Side-chain substitutions in a nanobody against a Helicobacter STAS domain-containing protein

The target, a STAS domain-containing protein from Helicobacter: MPNVFTMEGGIEDRRLSVVCTGQIRDYDEYKNFKSDLFELAETDEISHLKNKAFDVLEVKFIDSHPLPTCLIGFFLKLYERDKISVNLITNENKMLSFFIAMFLDEKLNVKLFL

The starting nanobody: EVQLVESGGGVVQPGGSLRLSCAASGFTLSSYYMYWYRQAAGIERELIASIDDDGNTRYVDSVKGRFTISRDNSENTMYLQMNSLRAEDTGLYYCATILIEYKPLTEVWGQGTLVTVSS

Co-folded model of the target and the binder:
């Protein structure tokens, strides 16, 4: 099924920066999100697990709330296991409030933009 | 193998109290961030309370001051004490966590326990 969300961006100097517009609604779309993300990082998930391709991930979410729990878990894994600095930026106050309630806003540097 | 099981739901009058339990098996509950969600009919699941691996707690505004999340590490069980219950608290209550050490990532959800607040 085609994705509802779109993703644009790229990698430079081990910093992966992407803009994701729209919703990631289920597990299949989460898998597509990961595939698109690693494609923009010029790698794949398996290769990244062997030798991480980036040290910083920045994702700007436009109209993406709510995120599926598996995607949140993926970001937390990048931070906790892979020691990647994760920065999540959102246009939706509801998304920021949700991450605050989950104790994840500071770990994943969740911020609002206008 | 990895499982969460909720219990303690029931029918209660407004102003009443219930204590929900979430028993974990296959992993150590206190090593993870643990969550309570609820789902009223026709509404998406709503996060209501969280406890981190250090035991700090957070609550959404609608339950703050009325609900208390806690855990008993020796029983590998998390609890939700619900006081001053209101009709709007009616719903199916779930506990949840994410096990990031697993490959692939494993979301763990319980089956839910029903709380009905009616006069």
């Amino acid at each position: 099924m085609p994705n509802v969300f779109t993703m644009e961006g790229g990698i430079e100097d081990r910093r992966l920066s992407v803009v994701c517009t729209g919703q990631i609604r289920d597990y299949d779309e989460y898998k597509n999100f990961k595939s698109d993300l690693f494609e923009l990082a010029e790698t794949d998930e398996i290769s990244h697990l062997k030798n991480k391709a980036f040290d910083v991930l920045e994702v700007k979410f436009i109209d993406s709330h709510p995120l599926p729990t598996c995607l949140i878990g993926f970001f937390l894994k990048l931070y906790e296991r892979d020691k990647i600095s994760v920065n999540l930026i959102t246009n939706e106050n509801k998304m920021l409030s949700f991450f605050i309630a989950m104790f994840l806003d500071e770990k994943l540097n969740v911020k609002l933009f206008l | 193998e990895v499982q969460l099981v909720e219990s303690g739901g029931g029918v209660v009058q407004p102003g009443g109290s219930l204590r929900l339990s979430c028993a974990a098996s296959g992993f150590t509950l206190s090593s993870y961030y643990m969550y309570w969600y609820r789902q009223a009919a026709g509404i998406e699941r709503e996060l209501i309370a969280s406890i981190d691996d250090d035991g700090n707690t957070r609550y959404v505004d609608s339950v703050k001051g009325r609900f208390t999340i806690s855990r008993d590490n020796s029983e590998n069980t998390m609890y939700l004490q619900m006081n001053s219950l209101r009709a709007e608290d009616t719903g199916l209550y779930y506990c949840a966590t994410i096990l990031i050490e697993y490959k692939p990532l494993t979301e763990v959800w319980g089956q839910g326990t029903l709380v009905t607040v009616s006069s």

The site was largely helical. It offered hydrophobic surface at target L76, M102, F103 and L104, along with basic residues such as K34, K77, R81 and K107 and acidic ones such as E45, E80, D105 and E106. Numbering runs sequentially along each chain and follows no antibody scheme.

Every structure and outcome here came from computational prediction, not from an assay. Each variant was compared with the baseline, the best design up to that point. The first baseline was the starting nanobody, which could not be placed reliably on the target.

(1) In silico, I100D in the binder's CDR3 lowered affinity for the target. A branched hydrophobic side chain became a short acid, which is costly to bury. Neither version had a trustworthy pose, so contacts could not explain the loss. I100 was kept.

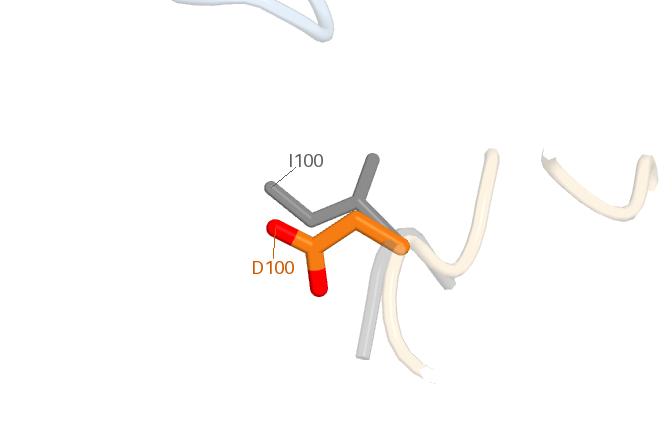
Binder substitution I100D, with the old binder laid onto the new pose, the old side chain gray and the new one orange; target residues, blue in close-ups, are too distant to be drawn. In every panel, a dashed line is a polar contact in that particular model; some don't hold up in repeat predictions, and the text doesn't count them.

(2) The S50I variant, in CDR2, was predicted to bind more weakly than the baseline. Isoleucine added bulk and removed a hydroxyl, but the binding geometry was uncertain before and after, leaving the cause open. S50 stayed.

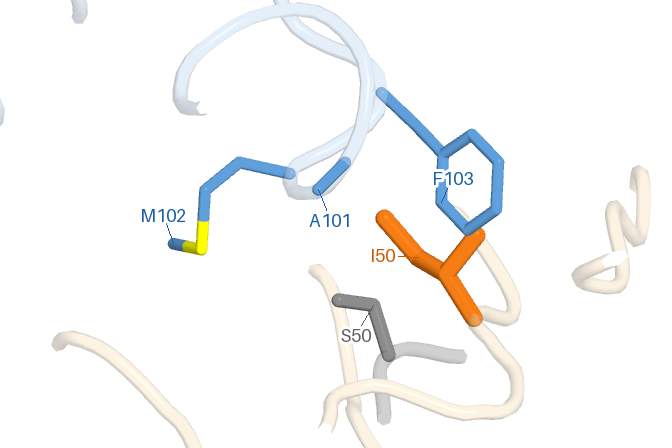
Binder substitution S50I with target A101, M102 and F103.

(3) Against the baseline, the CDR3 variant E107T lost on predicted affinity. Threonine shortened the side chain and removed its charge. Without a dependable pose for either design, no contact could be held responsible, and the binder retained E107.

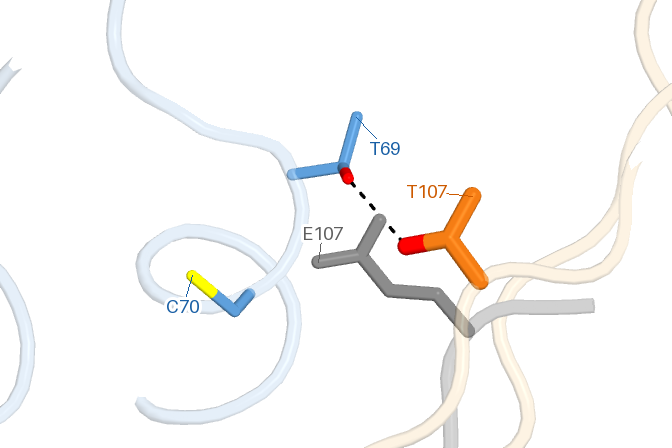
Binder substitution E107T with target T69 and C70.

(4) In silico, N56F in CDR2 reduced affinity for the target. Exchanging a small amide for an aromatic ring left the nanobody's placement unresolved, so there was no structural explanation. The substitution was dropped.

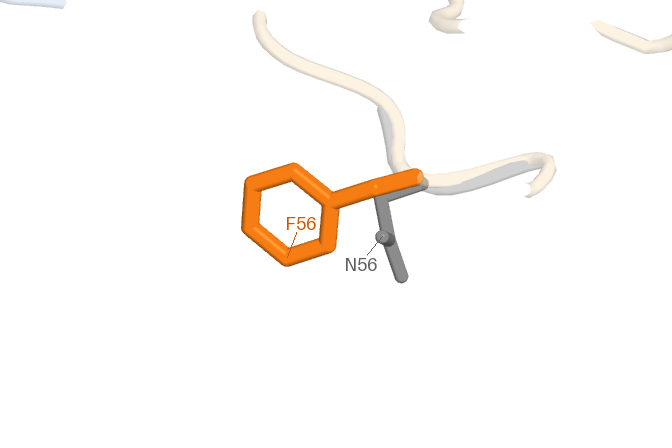
Binder substitution N56F, with the old binder laid onto the new pose and no target residue near enough to draw.

(5) The Y35E variant, in CDR1, was expected to show weaker binding than the baseline. An acid in place of a large aromatic side chain can disturb packing, though both poses were too doubtful to show whether it did here. The starting design remained the baseline.

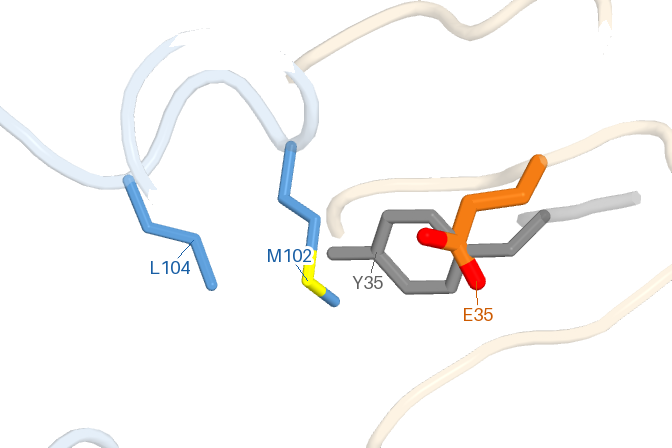
Binder substitution Y35E with target M102 and L104.

(6) Against the baseline, the CDR3 variant L105P won on predicted affinity. The nanobody now had a well-defined pose, with its P105 resting against target C70 and G73. Proline restricts the backbone and may have held the loop in a suitable shape, while its compact ring could lie close to a helix where glycine left room. L105P was carried forward.

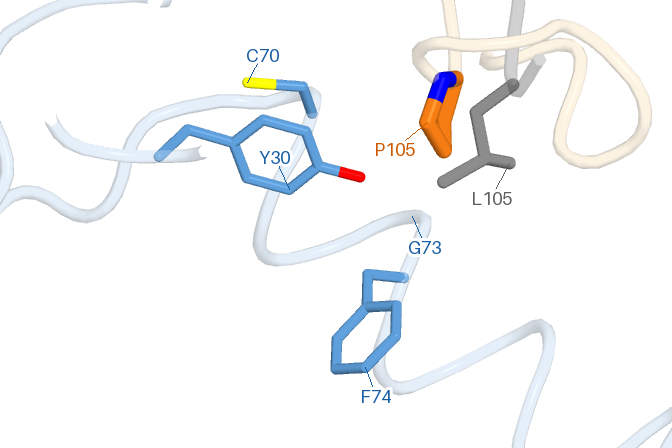
Binder substitution L105P with target Y30, C70, G73 and F74.

(7) In silico, I98T in CDR3 sharply lowered affinity for the target. Binder I98 had lain against target T69, and with threonine the pose became unreliable. Both side chains branch at the beta carbon, but threonine is smaller and polar, which suggested that hydrophobic bulk mattered here. I98 was retained.

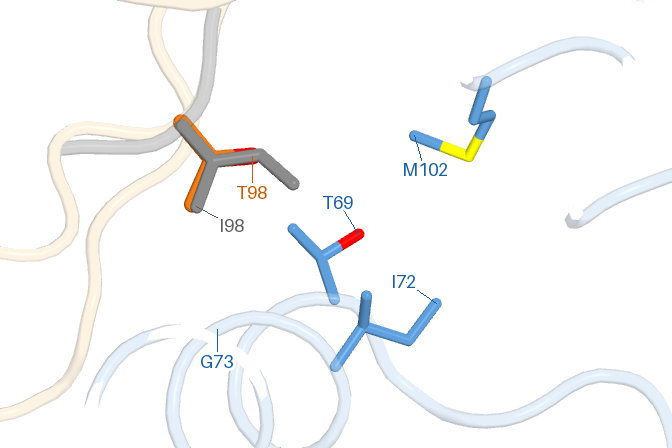
Binder substitution I98T with target T69, I72, G73 and M102.

(8) The E101D variant, in CDR3, was predicted to bind much more strongly than the baseline. Both acids formed a salt bridge with target R81. Elsewhere, binder V60 gained contact with target F103, binder Y35 lost its packing and hydrogen bond to target M102, and binder L47 left target A101. Aspartate, one methylene shorter, may have held the bridge with less flexibility and seated the nanobody differently, although the contacts did not explain so large a gain. E101D joined L105P in the baseline.

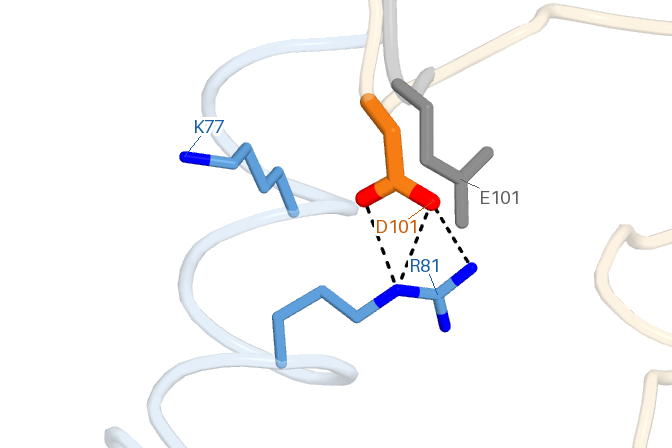
Binder substitution E101D with target K77 and R81.

(9) Against the baseline, the D101A variant lost heavily on predicted affinity. Alanine removed the carboxylate that had paired with target R81, and the complex no longer had a credible pose. Taken with the glutamate result, this implied that the position needed an acid, preferably the shorter one. D101 stayed.

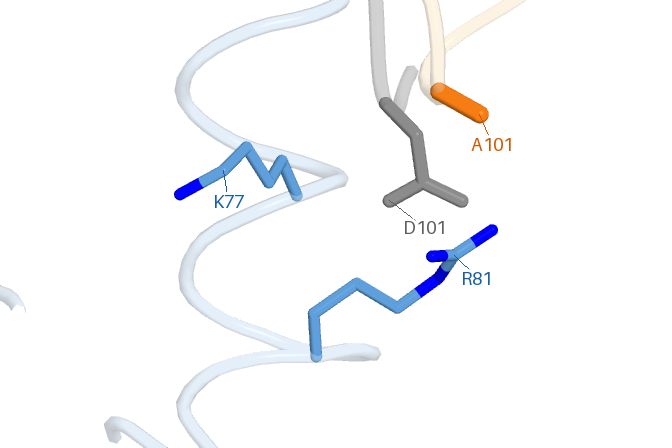
Binder substitution D101A with target K77 and R81.

(10) In silico, Y32G in CDR1 greatly reduced affinity for the target. Binder Y32 had only grazed target R81, and glycine made no lasting contact, so direct interactions accounted for little of the drop. The ring may have supported the binder's own loops, or glycine may have made CDR1 too flexible. Y32 was kept.

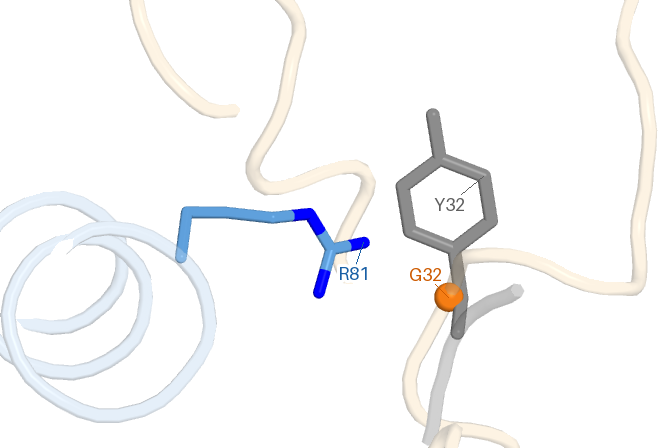
Binder substitution Y32G with target R81.

(11) The R58Y variant, in CDR2, was expected to bind far more weakly than the baseline. Binder R58 had done two jobs, lying against target F103 and forming a salt bridge with target D105. Tyrosine offered a packing surface but no positive charge, a plausible reason why the variant could not be placed with confidence. R58 remained.

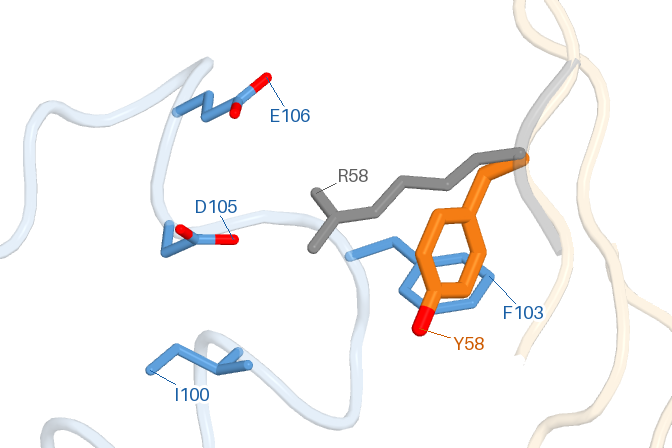
Binder substitution R58Y, with the variant laid onto the earlier design's pose, beside target I100, F103, D105 and E106.

(12) Against the baseline, the P105E variant lost by a wide margin on predicted affinity. Where proline had touched target C70 and G73, glutamate packed against target G73, F74 and K77, hydrogen-bonded to Y30 and formed a salt bridge with K77. The pose also moved. Binder Y35 and L47 regained their contacts with target M102 and A101, but binder S31 lost its backbone hydrogen bond to target R81, and binder Y33 lost its packing with target L76 and its hydrogen bond to E80. The richer local contacts apparently came at the expense of the overall fit. P105 was retained.

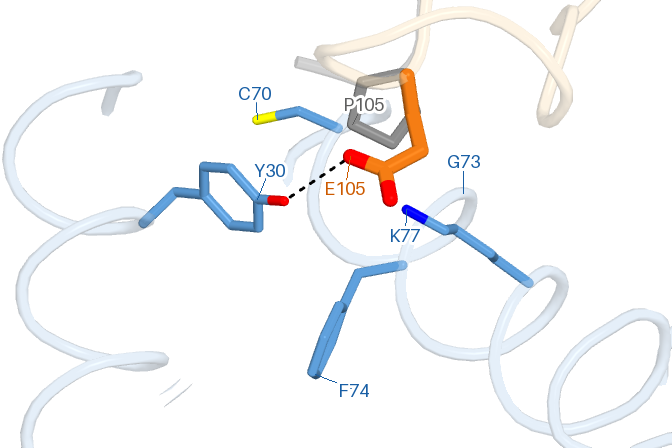
Binder substitution P105E with target Y30, C70, G73, F74 and K77.

(13) In silico, D53I in CDR2 left affinity for the target about the same. Binder D53 had formed a salt bridge with target R81 while sitting near the like charge of target E80. Isoleucine simply packed against E80. Relief from repulsion and the new packing probably offset the lost attraction. The baseline kept D53.

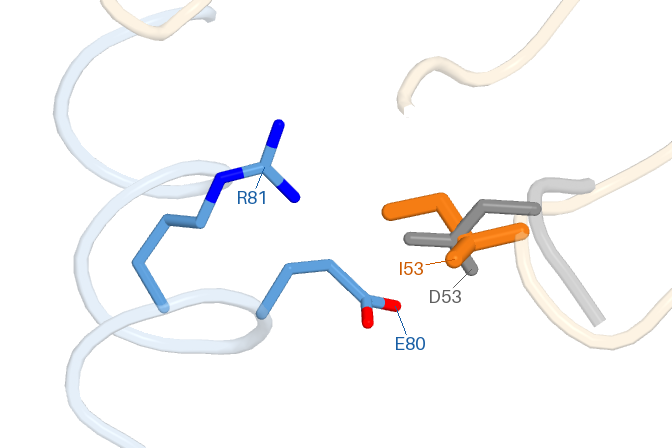
Binder substitution D53I with target E80 and R81.

(14) The P105F variant was predicted to show much weaker binding than the baseline. Proline's fit against target C70 and G73 gave way to an undetermined pose. Leucine, glutamate and phenylalanine had now all fared worse than proline, pointing to a need for compactness or backbone constraint that hydrophobicity could not replace. P105 stayed.

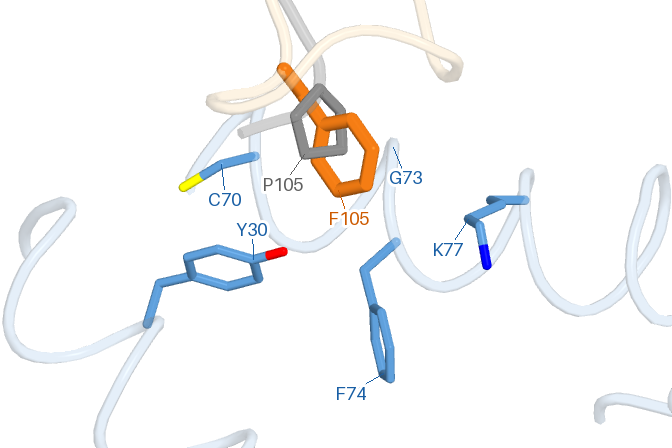
Binder substitution P105F with target Y30, C70, G73, F74 and K77.

(15) Against the baseline, the CDR3 variant P104R lost badly on computed affinity. Binder P104 had rested on target Y27, whereas arginine found no stable partner. The nanobody shifted, bringing its Y33 onto target F103 and its Y35 back to target M102, while its S31 lost the bond to target R81 and its Y33 lost the L76 packing and E80 hydrogen bond on the target. As with P105E, removing a CDR3 proline seemed to disturb CDR1 contacts too. P104 was kept.

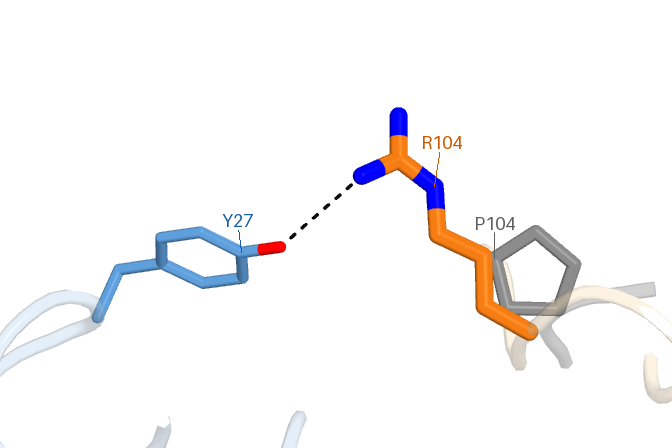
Binder substitution P104R, with the old binder laid onto the new pose, beside target Y27.

(16) In silico, R58M steeply lowered affinity for the target. Methionine is long and flexible enough that it might have replaced arginine against target F103, but it could not form the salt bridge with target D105, and no reliable pose emerged. This second neutral replacement strengthened the case that charge mattered. R58 again remained.

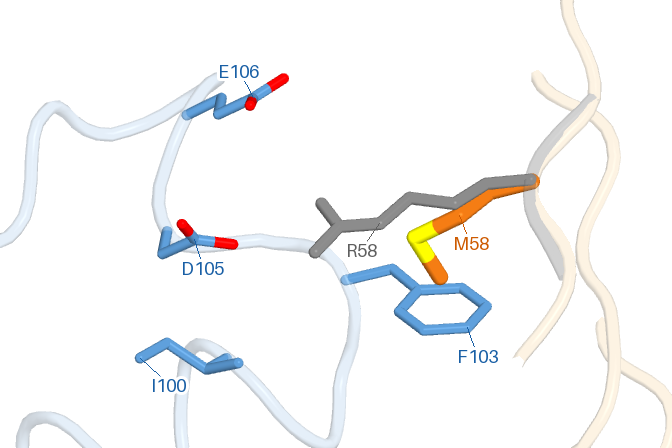
Binder substitution R58M, with the variant laid onto the earlier design's pose, beside target I100, F103, D105 and E106.

(17) The R58K variant was expected to bind on par with the baseline. Lysine preserved the packing against target F103 and formed a salt bridge with target E106 in place of D105. Set beside tyrosine and methionine, it suggested that a long cationic side chain was the requirement and that either neighbouring acid could serve as partner. The baseline was unchanged.

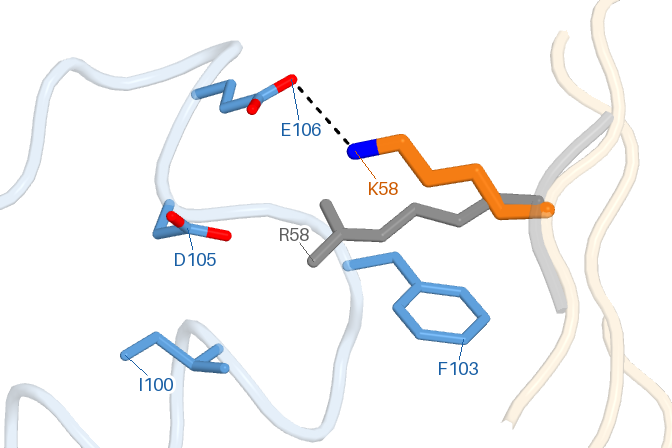
Binder substitution R58K with target I100, F103, D105 and E106.

(18) Against the baseline, the CDR3 variant K103E won on predicted affinity. Binder K103 had formed a salt bridge with target E45. Glutamate paired with target K34 instead, and it both packed against and hydrogen-bonded to target Y30. These interactions presumably outweighed the repulsion from E45, which stayed close. K103E was carried forward.

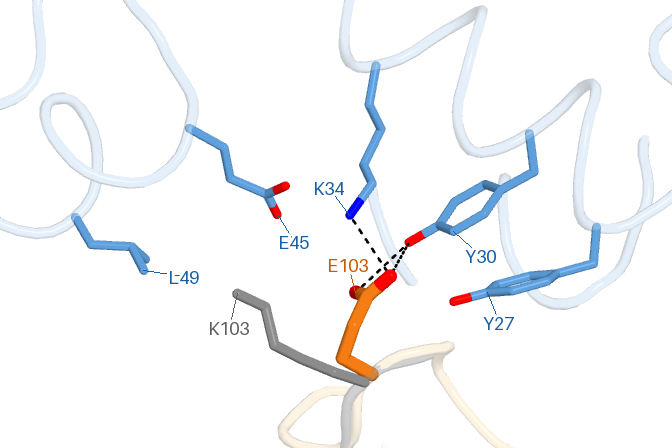
Binder substitution K103E with target Y27, Y30, K34, E45 and L49.

The best design overall combined L105P, E101D and K103E. It had a confidently modelled interface and was predicted to bind far better than the starting nanobody.

Its sequence: EVQLVESGGGVVQPGGSLRLSCAASGFTLSSYYMYWYRQAAGIERELIASIDDDGNTRYVDSVKGRFTISRDNSENTMYLQMNSLRAEDTGLYYCATILIDYEPPTEVWGQGTLVTVSS

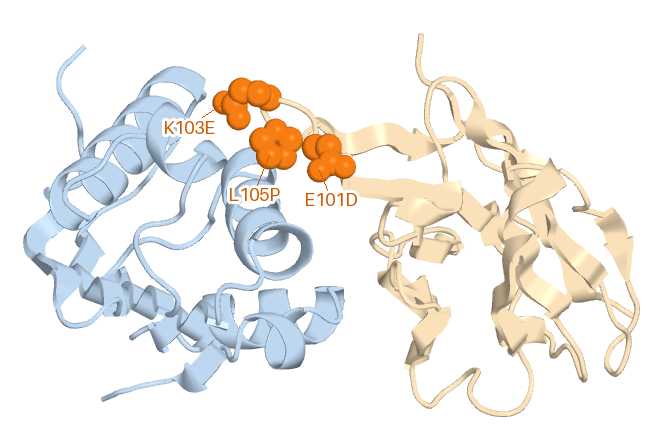
The whole final complex, with the target pale blue, the binder pale orange and the side chains that differ from the start as orange spheres.

For this target, the predictions favored a constrained CDR3 with hydrophobic anchors and well-placed acids. Binder I98 met target T69, binder I100 lay across target G73, L76, K77 and R81, and the binder's prolines at 104 and 105 covered target Y27, C70 and G73. A short acid was preferred at binder position 101, facing target R81, and glutamate was preferred to lysine at 103, facing target Y30 and K34.

Outside CDR3, they favored arginine or lysine at binder position 58, reaching target F103 and a nearby acid, and tyrosine over glycine at 32. Binder position 53 accepted either aspartate or isoleucine. The modelled interface also included binder S31 bonded to target R81, binder Y33 among target L76, E80, L104 and K107, binder D52 paired with target K107, and the binder's framework residues L47 and V60 on target F103, although no substitution tested these.

The predictions argued against replacing either CDR3 proline, removing the charge at binder position 58 or 101, or making 98 or 100 polar. S50I, N56F, Y35E and E107T were also disfavored, though, like I100D, only in a background with an uncertain pose. Extra contacts at one residue were a poor guide when they came with a shift in the rest of the interface.